The nanobody in this design covers a mostly helical patch, with its adjoining loops, on the carrier domain of the hybrid PKS-NRPS synthetase pynA from Aspergillus niger. Every structure and outcome described here is a computed prediction, and none is a measurement.

Target sequence: ERTTLVLSAFIEKVADVLSVSVDSIESANPLSAYGLDSIIAVEFRKWFSRSVGVEIALFDVLGAPSIFALVTKASGLI

Starting nanobody: QVQLQESGGGLVEAGGSLRLSCLGSGLIISNYNMGWFRQAPGKEREFVASISKTGSSTNYADSVKGRFTISRDNAKNTVYLQMSSLKPEDTAVYYCAGELGDEGLVWGQGTQVTVSS

Computed backbone of the complex, before any changes:
């Protein structure tokens, strides 16, 4: 379904940006577990805009309790 | 230079209330989405609440939903966080932040909130 597709793609983006394996990323973890800062958060907001077609507030990226929660919110805006 | 100034922190007993204010001293906050974060000693800074530049959309961390309310008064260039039913686990330094579009966040210096049991 839509949320699952977005989650898979986003996890690949997170792995690419943070230079870690996709297998090391757990969707139940917040992005802060992987070294999120405001500069990186802008990159993810741009990714959602360009690749998913949704406008996610920077505060949503920074404040999401988990990768899954962020992706779920983003998928609801499609 | 200082662009956001938090105030209203202090010591309060569990179950009590406080209202935090964030004044835009070098920033016209009506142009920006605004938010609150908090940081307890030895922990990462965590999201608390946010409000869109028009005030039409708000978000809350699950841990504060139903207890905290974010609001803004653009005429006074101020964002508020009304905190009620406070718990010892709400003890933290509370930071105001403004979303500067593609440039990331600007942060205030923080105000201490201490909730005693």
């Amino acid at each position: 379904e839509r949320t699952t597709l977005v989650l898979s793609a986003f996890i690949e983006k997170v792995a690419d940006v943070l230079s870690v394996s996709v297998d090391s990323i757990e969707s139940a973890n917040p992005l802060s577990a992987y070294g999120l800062d405001s500069i990186i958060a802008v990159e993810f907001r741009k990714w959602f805009s360009r690749s998913v077609g949704v406008e996610i507030a920077l505060f949503d990226v920074l404040g999401a309790p988990s990768i899954f929660a962020l992706v779920t919110k983003a998928s609801g805006l499609i | 230079q200082v662009q956001l100034q938090e105030s209203g922190g202090g010591l309060v007993e569990a179950g009590g209330s406080l209202r935090l204010s964030c004044l835009g001293s070098g920033l016209i906050i009506s142009n920006y989405n605004m938010g609150w974060f908090r940081q307890a000693p030895g922990k990462e800074r965590e999201f608390v609440a946010s409000i869109s530049k028009t005030g039409s959309s708000t978000n809350y961390a699950d841990s504060v939903k139903g207890r905290f309310t974010i609001s803004r008064d653009n005429a006074k260039n101020t964002v508020y966080l009304q905190m009620s039913s406070l718990k010892p686990e709400d003890t933290a330094v509370y930071y105001c932040a403004g979303e500067l579009g593609d440039e990331g966040l600007v942060w205030g210096q923080g105000t201490q909130v201490t909730v005693s049991s």

Residues are numbered sequentially along each chain, not by an antibody scheme. Each variant is made from, and compared with, the parent sequence, meaning the best design so far. The starting nanobody has no reliably predicted position on the target.

N59R, in CDR2, gives a predicted gain. The binder now settles into a defined pose, with the arginine forming a salt bridge to target D60 and resting against G63. The charge pairing may help fix its position, despite the like charge of target K73 nearby. This variant becomes the parent sequence.

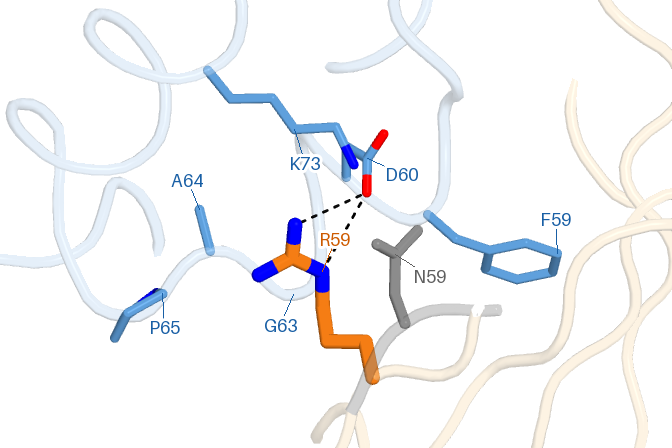
Binder mutation N59R near target D60, G63 and K73, with the old side chain in gray, the new one in orange and target residues in blue. In every panel, a dashed line is a polar contact in that particular model; the description keeps to bonds found in a majority of the models.

L105Y, in CDR3, brings a large predicted loss. The leucine lies against target S38, L58 and F59, whereas the tyrosine variant has no dependable pose. This largely nonpolar site may be a poor place to bury a hydroxyl.

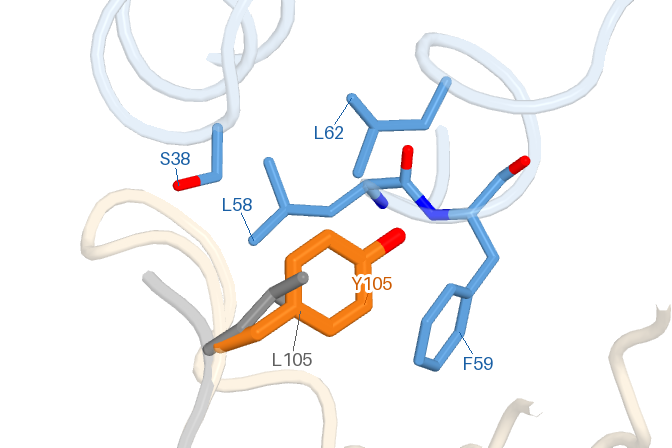
Binder mutation L105Y with target S38, L58, F59 and L62.

With E99L, also in CDR3, the predicted loss is large. The glutamate packs against target A57, L58 and F59 and hydrogen-bonds to the backbone of the latter two. A leucine side chain cannot make those bonds, which probably explains why the pose becomes uncertain.

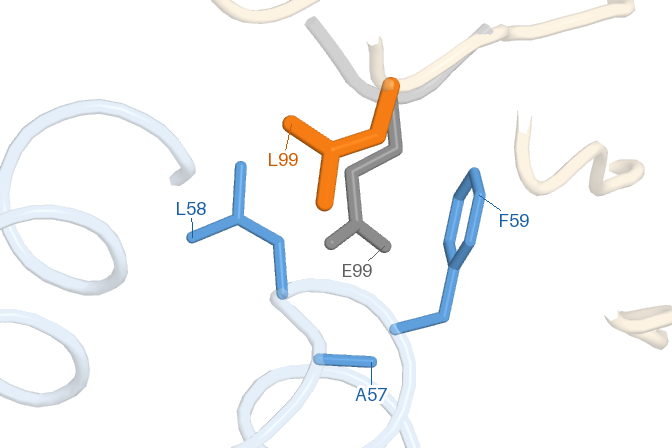
Binder mutation E99L with target A57, L58 and F59.

L105M results in a predicted loss. The leucine's packing on target S38, L58 and F59 gives way to an unresolved binding mode. Methionine is also nonpolar, so its shape or greater flexibility may be the drawback.

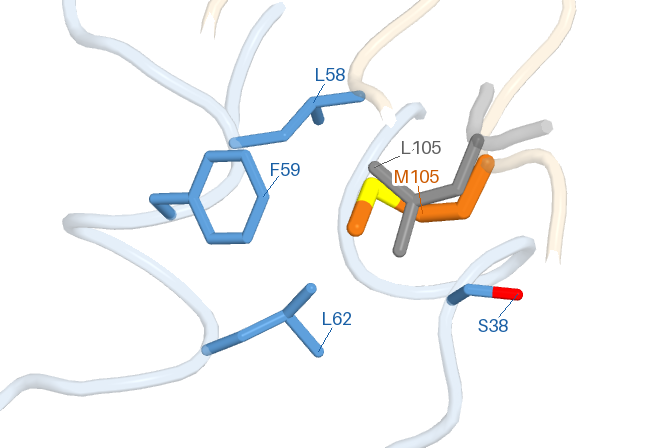
Binder mutation L105M beside target S38, L58, F59 and L62.

For A97K, at the base of CDR3, the outcome is a large predicted loss. The small alanine touches target F59, and with lysine the binder cannot be placed reliably. A long, charged side chain likely fits badly beside that aromatic ring.

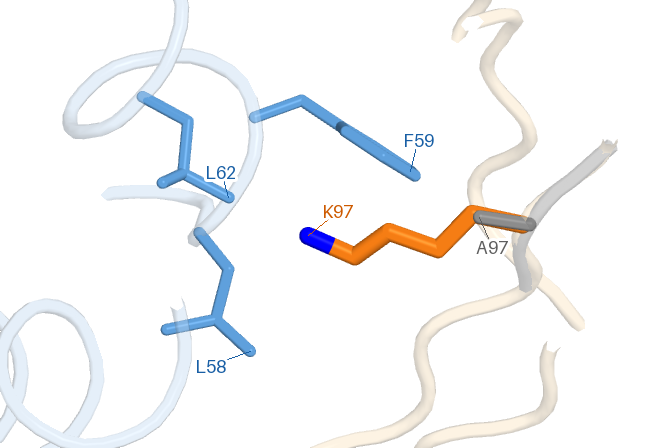
Binder mutation A97K with target L58, F59 and L62.

R59Y, E99W and D102Q together produce a large predicted loss. In the parent sequence, R59 pairs with target D60, E99 bonds to the target backbone, and D102 in CDR3 forms a salt bridge with target R45. The variant replaces all these charged groups and has no settled pose, but the blame cannot be apportioned.

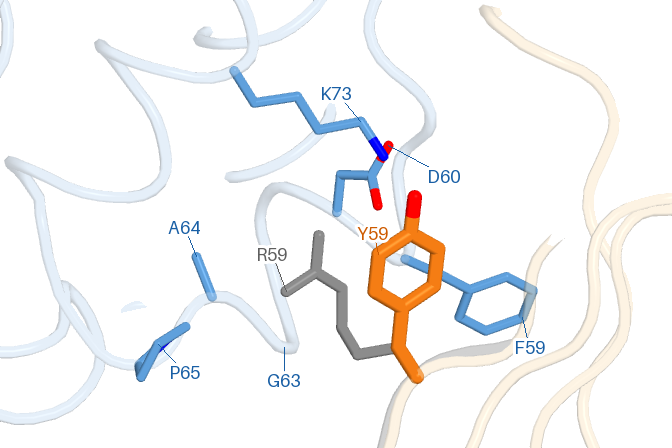
Binder mutation R59Y near target F59, D60, G63 and K73.

L105F yields a large predicted gain. Phenylalanine keeps the leucine's contacts with target S38, L58 and F59 and also reaches L62. Elsewhere in the binder, W107 now packs on target S38, while A97 loses its contact with F59. A rigid, nonpolar ring seems to fill this site better than leucine or methionine, without the cost of tyrosine's hydroxyl. F105 joins R59 in the parent sequence.

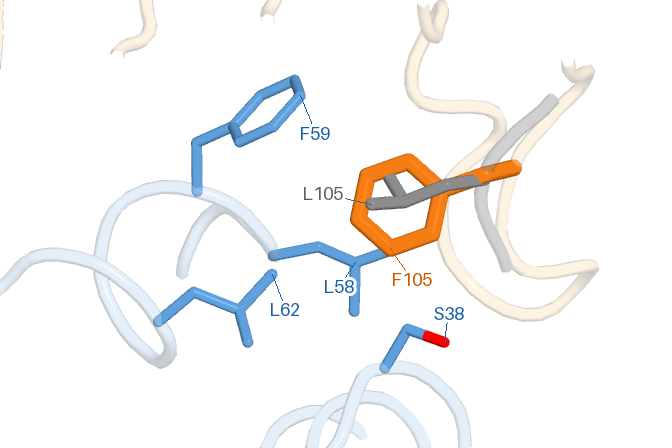
Binder mutation L105F among target S38, L58, F59 and L62.

G101A, in CDR3, leads to a large predicted loss. The glycine only grazes target V42, R45 and L58, and alanine still brushes R45 and L58. So small a change in contacts does not explain the result, though the loop may need a backbone conformation that glycine adopts most easily.

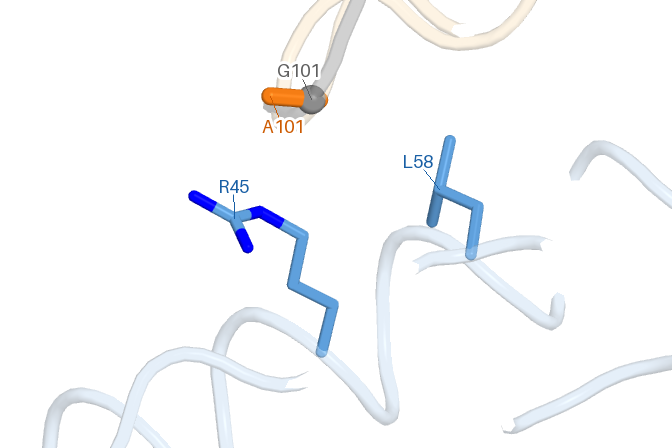
Binder mutation G101A near target R45 and L58.

I28T, in CDR1, leaves the prediction essentially unchanged. Neither side chain makes a consistent contact with the target, and the parent sequence keeps its isoleucine.

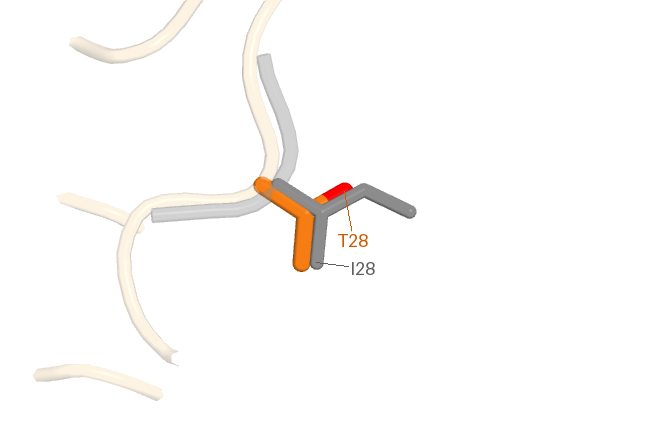
Binder mutation I28T, with no target residue close enough to be drawn.

D102Q on its own causes a large predicted loss. The aspartate forms a salt bridge with target R45 and packs against K46, while the glutamine variant lacks a reliable pose. Glutamine is polar but longer and neutral, which suggests that this basic edge of the site needs the short, negatively charged side chain.

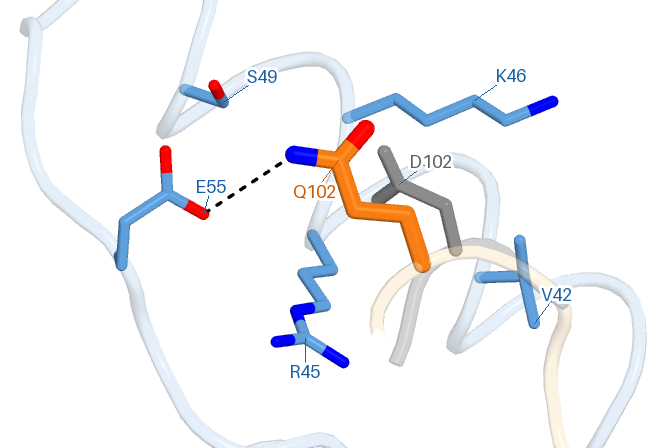
Binder mutation D102Q near target V42, R45 and K46.

G101K comes out as a large predicted loss. Like the glycine, the lysine makes only glancing contact with target V42, R45 and L58, so the contacts again offer little explanation. Since a small neutral residue and a long charged one both fare badly, the loss of glycine itself is the likelier cause.

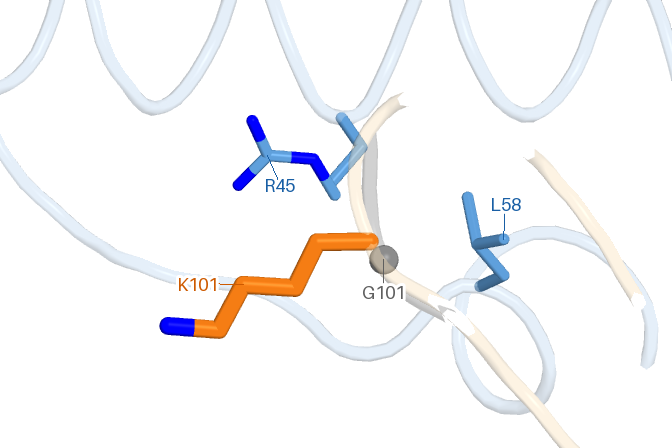
Binder mutation G101K beside target R45 and L58.

S30R, in CDR1, makes no appreciable difference to the prediction. Neither serine nor arginine engages the target steadily, so the added charge has no evident partner. The mutation is not kept.

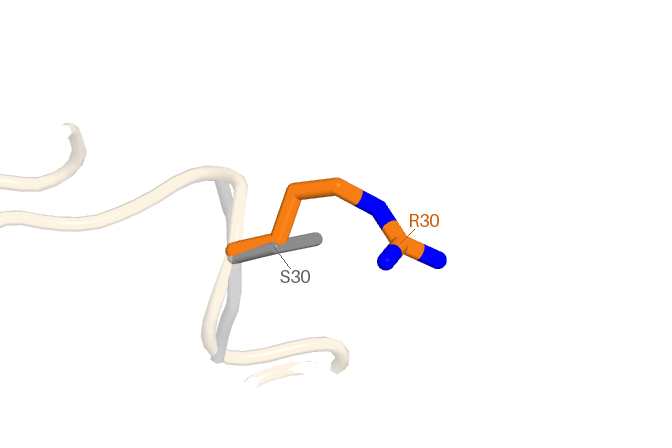
Binder mutation S30R, with no target residue within drawing range.

From S50L, in CDR2, comes a large predicted loss. The serine sits against target F59, and with leucine the pose is no longer well defined. Leucine would ordinarily suit an aromatic neighbour, so space is probably the constraint.

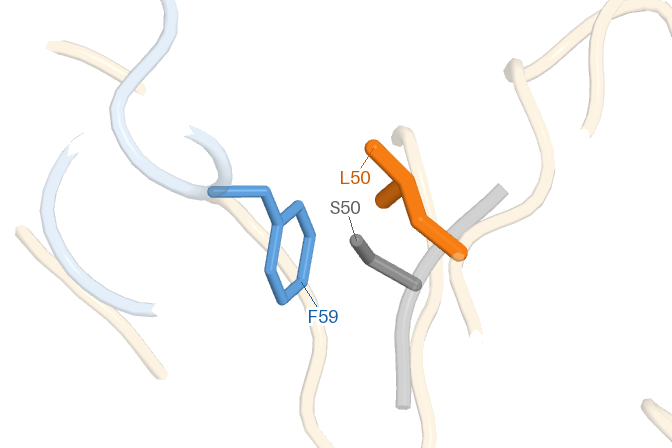
Binder mutation S50L next to target F59.

S50W also gives a large predicted loss. Tryptophan replaces the serine's contact with target F59 with no dependable binding mode. Both bulky replacements point to a tight space that calls for a small residue.

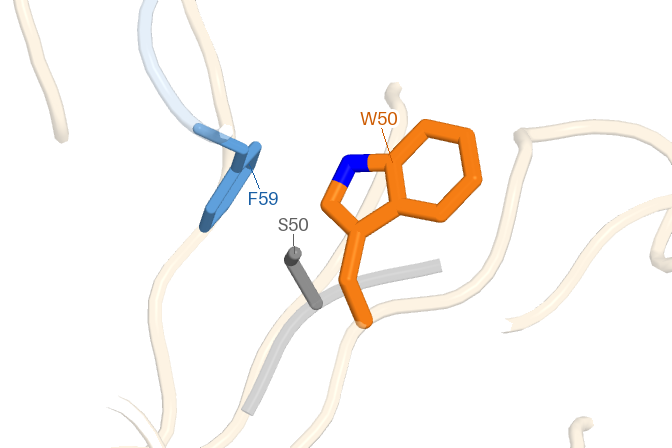
Binder mutation S50W with target F59.

Combining N33E, R59N and G101R gives a predicted loss. In CDR1, binder residue 33 packs on target F59 as either asparagine or glutamate. Binder N59 trades the salt bridge for hydrogen bonds to target D60 and the backbone of F59, while still touching G63. R101 packs against target R45, bringing like charges together. The earlier glycine replacements make G101R a suspect, but this variant does not isolate it.

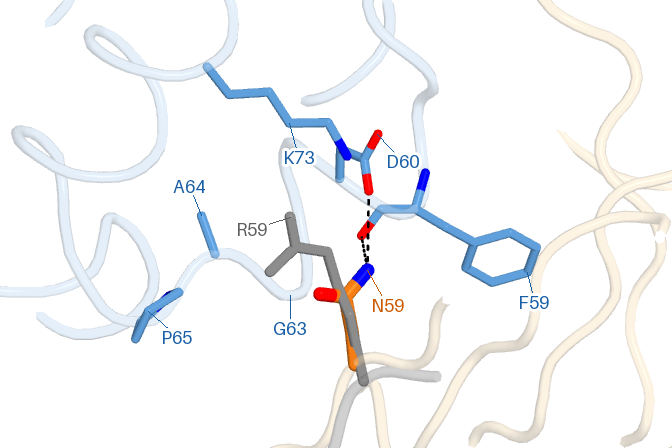
Binder mutation R59N with target F59, D60, G63 and K73.

Combining I28T, K53R and R59N gives a predicted gain. Binder positions 28 and 53, the latter in CDR2, have no steady target contact before or after. N59 again hydrogen-bonds to target D60 and the F59 backbone and rests on G63, and the arginine's like-charge approach to K73 is gone. With F105 now present, asparagine may suit this spot better than it did at the start. That remains an inference: I28T alone is neutral, but neither K53R nor R59N is tested singly. All three mutations enter the parent sequence.

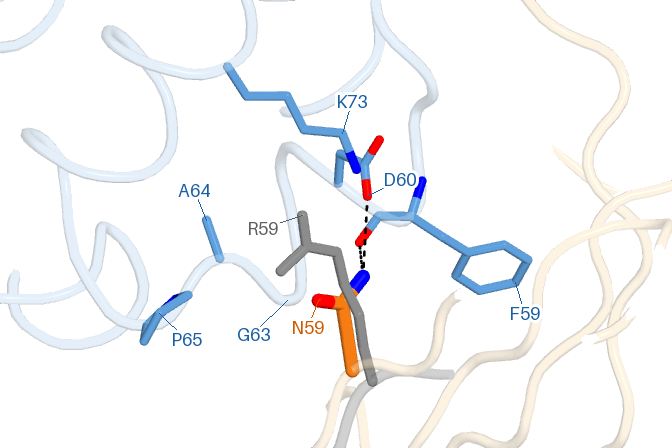
Binder mutation R59N near target F59, D60, G63 and K73.

G104I, in CDR3, carries a large predicted loss. The glycine lightly touches target V42 and L58, and with isoleucine no reliable pose emerges. The branched side chain may crowd those residues or distort the loop.

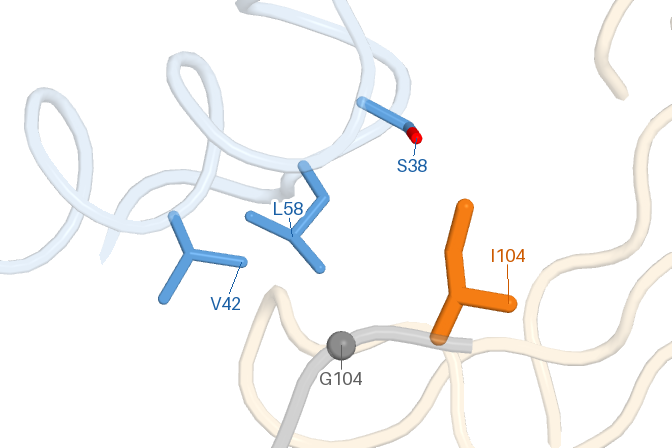
Binder mutation G104I near target S38, V42 and L58.

The best design overall carries I28T, K53R and L105F, with position 59 back at its original asparagine. It shows a large predicted gain over the starting nanobody, and its interface is modelled with confidence.

Final nanobody: QVQLQESGGGLVEAGGSLRLSCLGSGLTISNYNMGWFRQAPGKEREFVASISRTGSSTNYADSVKGRFTISRDNAKNTVYLQMSSLKPEDTAVYYCAGELGDEGFVWGQGTQVTVSS

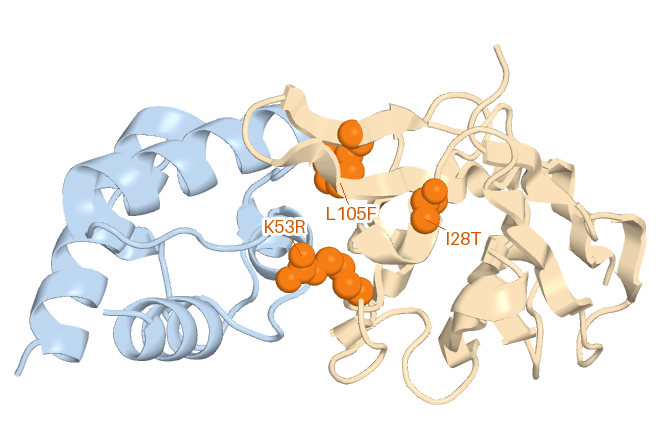
The whole final complex, with the target in pale blue, the binder in pale orange and the side chains that differ from the start as orange spheres.

The predictions favor a binder that encloses target F59 and covers the neighbouring L58 and L62. Phenylalanine at binder position 105 is the best residue tried against this patch, with tyrosine and methionine both falling below leucine. Framework residues complete the cover: F37 packs on target S38, F59 and L62, F47 on F59, L62 and G63, and W107 on S38, although none of these is varied. Binder N33 and S50 also flank the target's F59 ring.

Around that nonpolar core, the predictions favor well-placed polar groups: binder E99 to hydrogen-bond with the backbone of target L58 and F59, and binder D102 to pair with R45. Binder position 59 suits a hydrogen-bond donor for target D60, with asparagine in the best design and arginine helpful in the starting background. Positions 28 and 30 tolerate the changes tried without benefit. The changes to avoid are bulk at S50, a long charged side chain at A97, removal of the acidic groups at 99 or 102, and replacement of the CDR3 glycines at 101 and 104.